# Side-chain requirements of a minibinder against a TonB C-terminal domain

The surface covered by the binder runs along an exposed helix, across a largely hydrophobic patch and onto the edge of a strand near the target's C-terminus. The target is a TonB C-terminal domain-containing protein from unclassified Bacteroidota, and the binder is a 73-residue minibinder. Nothing here is measured: all structures and all effects on binding are computed.

Target sequence: MKYGLLFLFLMSFAVGQAQVNQQVRVDREASFPGGDEAMVAYIWQNLQPTEASKGNVIMGDIIVSVDILPDGRPENFVFLQKVGMGIDEQVQELLSKKTFVASIQNGIEVKMNIVLTIPIRARH

Starting binder: DNFEFFPPEGFPSPSEQFSYALYLYYQEGGPPLSEEEQERIYERIVEKLEEGPLTTEDIRRLVREVLEEQARQ

Predicted starting complex, target first:
């Protein structure tokens, strides 16, 4: 029947419109207080040499994903890239001591996963 | 007994240059920078990088100049 085909077309259009109207607005992204550059400086100021790093040059990036809870606590660190030599563990500990700025979506603080990049360009 | 961090090399991003500037400033015992001071330093870095590469001494001078300008306001 012609009307059955028209009905299916109209229902498809209505579903499409509903999906467009259900957008989540991100009012604020989760971040380290002061921004990524302040985070990198904080880490560089607080990194300590390890036995493994003595006599070595480190030229790499740490890339880590982390969940930022609605209260700003970071958790669930997943390293996507490491530099080794005991440095990655220190970076995680240093980040764990900070209260991050939480994401706000539609006016409400929510958990958000973010990816942090920490360049390590150092020798000991 | 500490790590020696390298200055940015090649064609560094303004972000990496800014992180290095903050690192040097605090390593040398500088007091906490205001948000406005940080913004001015970042803007100056962007401006200077358009003119060419920055050495560590260029970064030190740049930060000093920005802070002196802020103190006169």

The binder's N-terminal loop lies along target residues R121 to H124, while its first helix faces the target helix bearing E37, W44 and Q45. Each mutant is made from, and compared with, the best design so far, called the incumbent.

## 1. F3N

Binder F3 nestles among target L47, Q48, P49, S53, I58, I87, A122 and H124. The predicted effect of F3N on binding, judged against the incumbent, is a large reduction. The mutant cannot be placed reliably on the target, probably because a small, polar asparagine leaves this hydrophobic pocket unfilled.

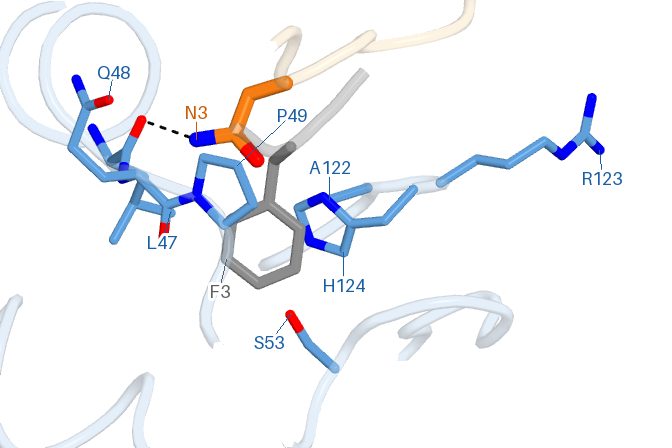
F3N beside target L47, P49, S53, A122 and H124, with the old side chain gray, the new one orange and target residues blue. Throughout, dashed lines are the polar contacts of just the one model drawn; only those that persist from model to model count as bonds in the text.

## 2. F18L

Binder F18, in the first helix, rests against target E37. F18L probably improves binding greatly, according to the prediction, and this mutant becomes the incumbent. Leucine keeps the contact, binder L22 shifts from target A41 to E37, and binder D1 no longer leans on target H124. The smaller side chain may let the helices settle together more comfortably.

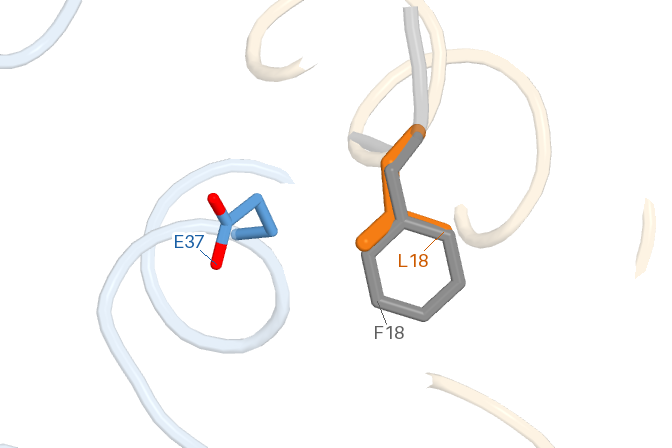
F18L beside target E37.

## 3. N2P

Binder N2 only grazes target Q48, P49, R123 and H124. N2P is predicted to weaken binding to the target and is set aside. Proline brushes P49 and H124, and binder D1 gains a backbone hydrogen bond to H124. These contacts do not explain the loss.

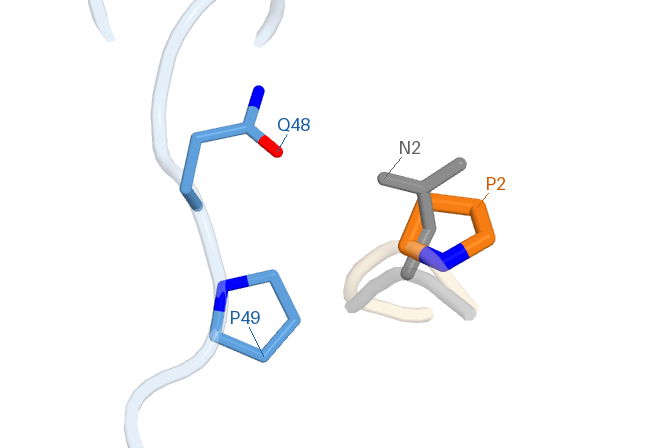
N2P beside target Q48 and P49.

## 4. L22R

Binder L22 lies against target E37. Here L22R sharply lowers predicted binding, and no dependable complex emerges. Although arginine could in principle pair with the glutamate, the space between the helices seems to suit a compact, nonpolar group.

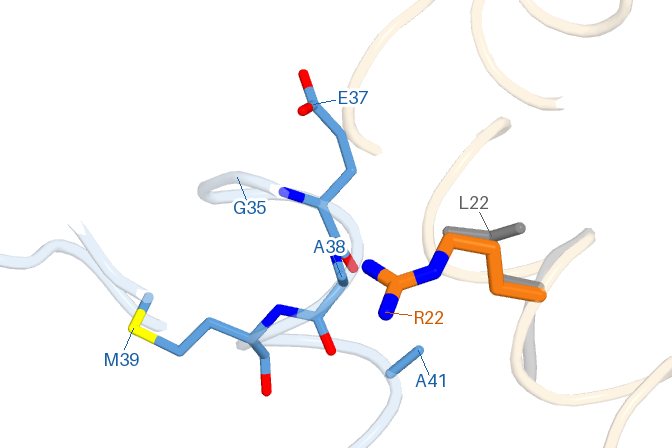
L22R, overlaid on the incumbent's pose, beside target E37, A38 and A41.

## 5. F5Y, L18P, L22F and Q38Y

Binder F5 contacts target W44, L47 and A122, binder L18 and L22 both meet target E37, and binder Q38 skims target G34 and A38. The computed effect of these mutations on binding is a large reduction, with the binder's position left uncertain. A helix-disrupting proline at 18 is a plausible cause, but the added bulk at the other sites could also contribute.

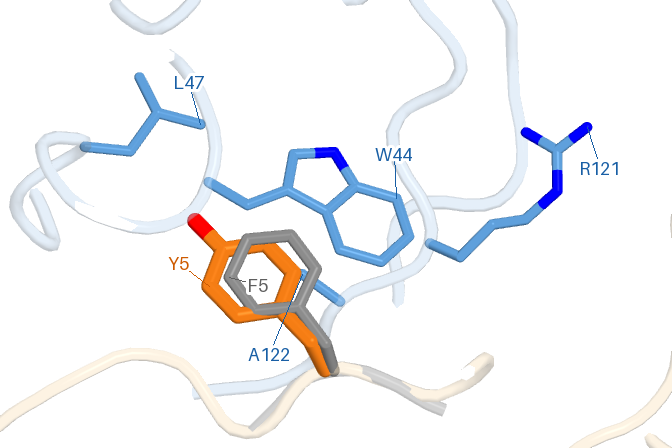
F5Y beside target W44, L47, R121 and A122.

## 6. D1G, N2P, P7I and Q38M

Binder D1 hydrogen-bonds to target H124, and N2 grazes the same region. Binder P7 has no steady contact, and Q38 skims target G34 and A38. The prediction is that this set probably improves binding, and all four mutations pass into the new incumbent.

G1 makes a backbone hydrogen bond to H124, P2 remains peripheral, I7 stays clear of the target, and M38 settles against G34. Binder P8 now meets target M59 and R121, and binder E16 presses against R121, while binder S19 leaves target W44. Better seating of the loop may be responsible, but no single mutation can be credited. N2P, unfavorable alone, is at least tolerated in this company.

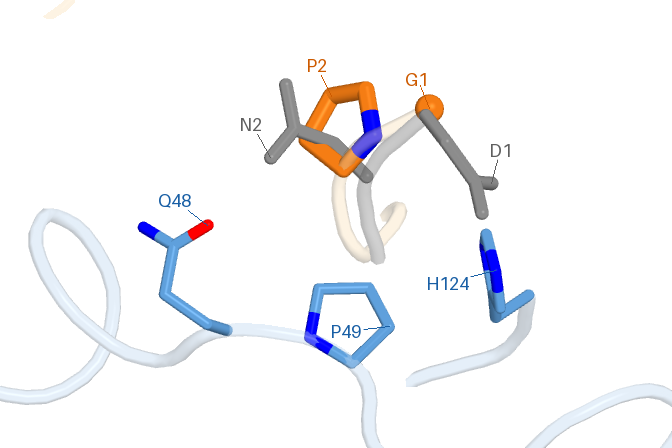
N2P and D1G beside target Q48, P49 and H124.

## 7. Y42K

Binder Y42, in the second helix, has no stable contact with the target. Y42K is predicted to weaken binding greatly. Lysine just reaches target E37, but binder S19 loses its hydrogen bond to the E37 backbone, and binder E16 and L22 lose packing against target R121 and A41, respectively. The tyrosine may brace the first helix from within the binder.

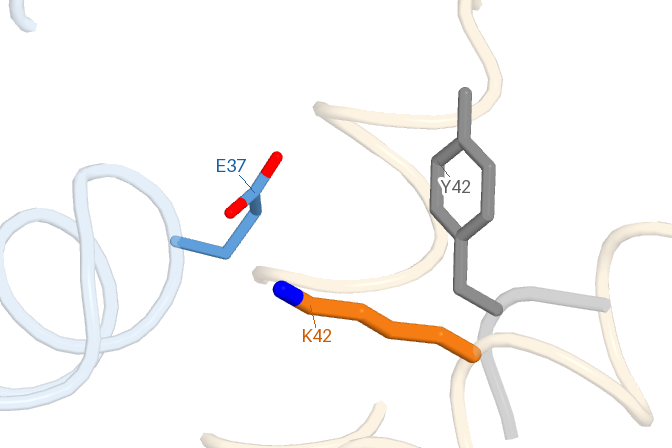
Y42K beside target E37.

## 8. F3K, E4D, F5L and Y26W

Binder F3 fills its pocket, and F5 meets target W44, L47 and A122. Binder E4 forms a backbone hydrogen bond and a salt bridge with target R123, and Y26 rests on target Q45. Here the mutations lower predicted binding steeply, leaving no trustworthy placement. Lysine in the hydrophobic pocket is the likeliest culprit, given F3N, though it is not tested alone.

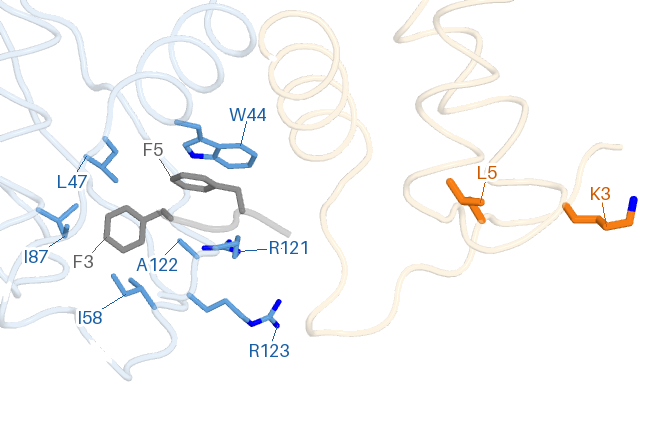
F3K and F5L, overlaid on the incumbent's pose, beside target W44, L47, I58, I87 and A122.

## 9. F11D

Binder F11 sits in the loop without lasting target contact. The predicted effect of F11D on binding is neutral, and the incumbent stays. Aspartate also stays off the target, which probably explains why so drastic a change in chemistry is tolerated.

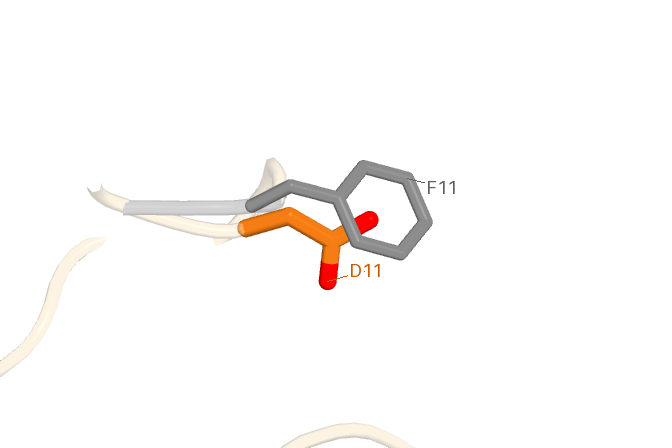
F11D, with no target residue near enough to draw.

## 10. P2D, F3Y, L18Y and L22N

Binder P2 brushes target P49, R123 and H124, and F3 occupies the pocket. Binder L18 meets target E37, while L22 spans E37, A38 and A41. In the model, this combination probably impairs binding severely, and the binder finds no well-defined position. Polar groups enter several nonpolar positions at once, so their individual costs cannot be separated.

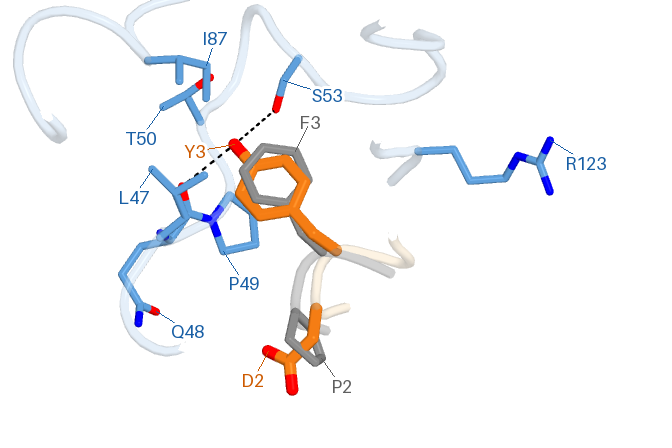
F3Y and P2D beside target L47, P49, S53, I87 and R123.

## 11. S13T

Binder S13, just before the first helix, makes no steady target contact. S13T weakens predicted binding to the target. Threonine makes no contact either, so the interface offers no explanation; its branched side chain might disturb the start of the helix.

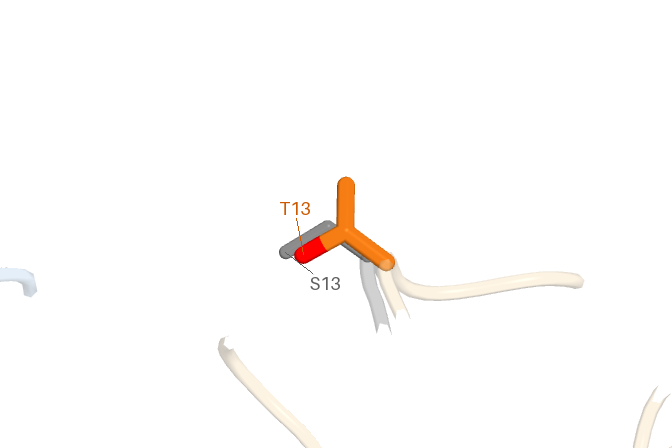
S13T, with no target residue in range.

## 12. Q17L

Binder Q17 lies in the first helix without engaging the target. Here Q17L keeps predicted binding steady and is not retained. Leucine likewise makes no lasting contact, so its hydrophobicity presumably goes unused.

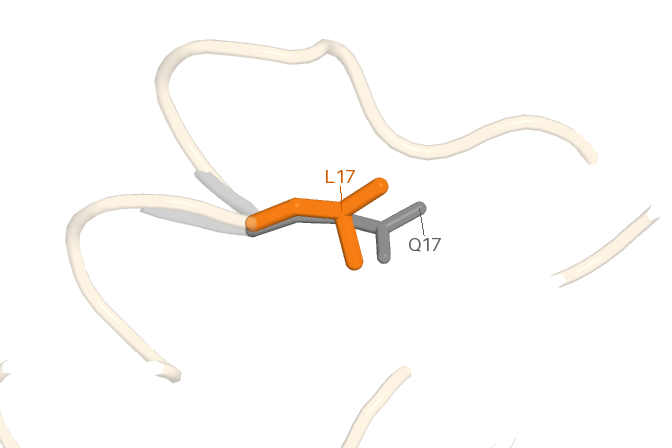
Q17L, with no target residue close enough to show.

## 13. E16R

Binder E16 lies against target P119 and R121, forming a salt bridge with the latter. The computed effect of E16R on binding is a large reduction. Arginine keeps P119 and finds a salt bridge with target D61, but brings its positive charge close to R121. Binder P8 and M38 lose target M59 and G34, respectively, while binder S19 regains target W44. Repulsion from R121 probably outweighs the new pairing.

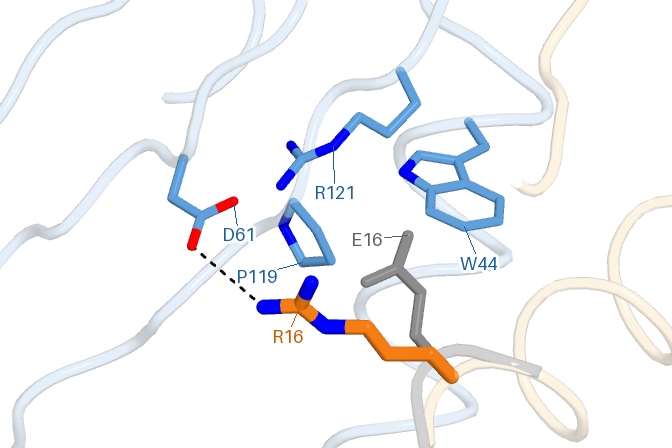
E16R beside target W44, D61, P119 and R121.

## 14. F3K, F5L, S19A and Q27E

Binder F3 and F5 cover the hydrophobic patch. Binder S19 touches target E37 and V40 and hydrogen-bonds to the E37 backbone, while Q27 grazes target Q45. By prediction, these mutations probably impair binding greatly, and the complex cannot be modelled with assurance. Losing both aromatic rings, as in mutant 8, may suffice, so little can be inferred about S19A or Q27E.

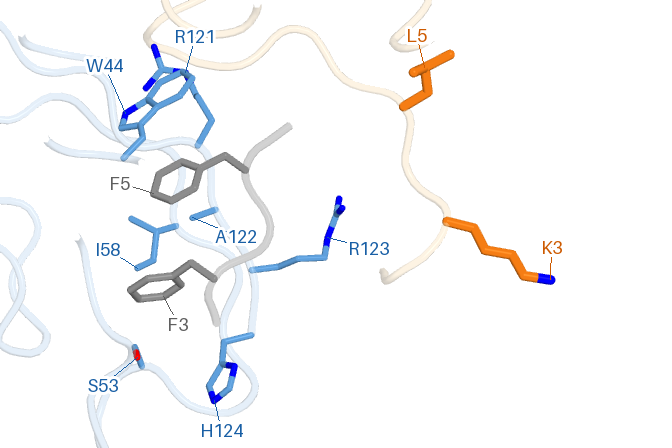
F3K and F5L, overlaid on the incumbent's pose, beside target W44, S53, I58, A122 and H124.

## 15. K48R

Binder K48, in the second helix, has no persistent target contact. K48R leaves predicted binding essentially unchanged and is not carried forward. Arginine preserves the charge and also remains outside the interface.

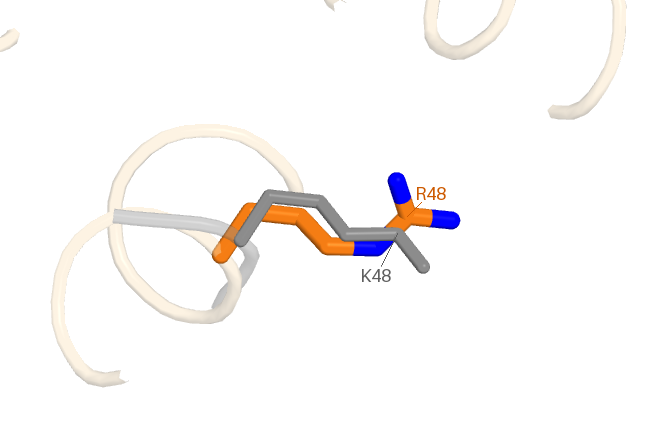
K48R, with no target residue nearby to draw.

## 16. L18Y

Binder L18 rests against target E37. Here L18Y lowers predicted binding substantially. Tyrosine still touches E37, but binder E16, L22 and M38 lose their contacts with target P119, E37 and G34, respectively. Together with F18L, this suggests that an aromatic ring is too bulky for the helices to fit well.

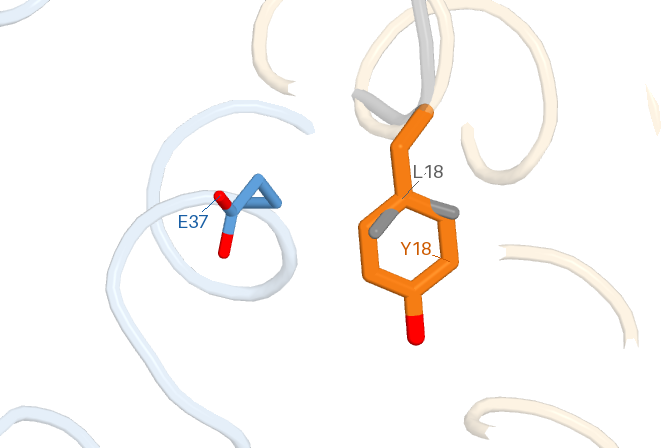
L18Y beside target E37.

## 17. P2F, E4R, E16D and Q27H

Binder E4 and E16 form salt bridges with target R123 and R121, respectively. Binder P2 brushes target P49, R123 and H124, and Q27 grazes target Q45. The predicted effect of these mutations on binding is a large reduction.

F2 and H27 remain marginal, R4 keeps only the backbone hydrogen bond to R123, and the shorter D16 loses steady contact. Binder Y23 gains target A41, but the hydrogen bonds from binder G1 and S19 disappear. Losing both salt bridges is a likely cause, although neither loss is isolated here.

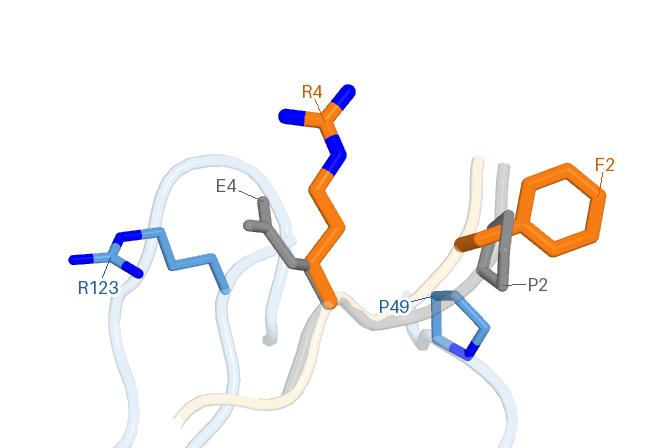
E4R and P2F beside target P49 and R123.

## 18. F6L

Binder F6 spreads over target V57, M59, R121, A122 and R123, with a backbone hydrogen bond to R121. F6L probably impairs binding, as modelled. Leucine keeps that bond and touches R121 and A122, but loses V57, M59 and R123. Binder E16, S19 and L22 also shed some packing, despite new contacts from binder F3 to target R123 and from S19 to target W44. The broad ring appears necessary to reach across the strands.

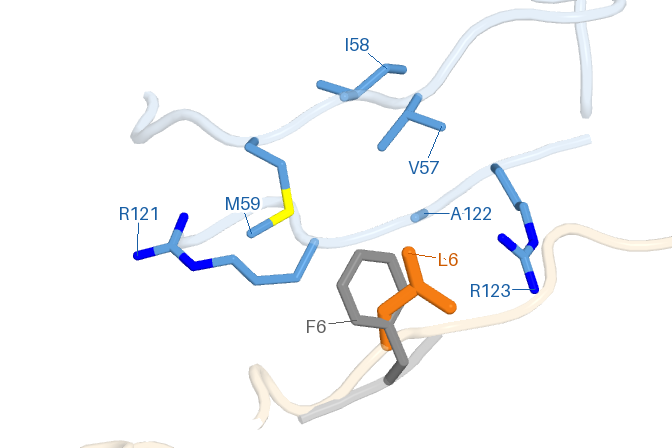
F6L beside target V57, M59, R121, A122 and R123.

## What the target asks of a binder

The best design is mutant 6, which carries D1G, N2P, P7I, F18L and Q38M. Its modelled interface is confident, and it is predicted to bind far better than the starting design.

Final binder: GPFEFFIPEGFPSPSEQLSYALYLYYQEGGPPLSEEEMERIYERIVEKLEEGPLTTEDIRRLVREVLEEQARQ

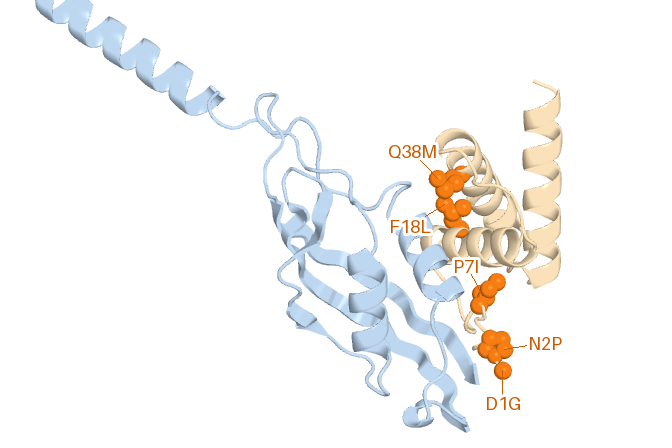
The final complex, with the target pale blue, the binder pale orange and side chains that differ from the start as orange spheres.

The predictions favor an extended binder loop that pairs its backbone with target R121 and R123 and presents phenylalanines at 3 and 6, the first in the pocket lined by target L47, I58 and I87 and the second over V57 and M59. Binder F5, against target W44, and glutamates at 4 and 16, opposite the target arginines, complete this side, although positions 4 and 5 are never varied alone.

Along the target helix, the predictions favor leucine at binder 18 and 22, with Y42 kept as a probable support and S13 left in place. Binder S19, Y20, Y23 and Y26 also contact this helix, but their individual worth is untested. Binder positions 11, 17 and 48 tolerate the substitutions tried. The changes to avoid are a small polar residue at 3, a smaller side chain at 6, an aromatic ring at 18, and positive charge at 16, 22 or 42.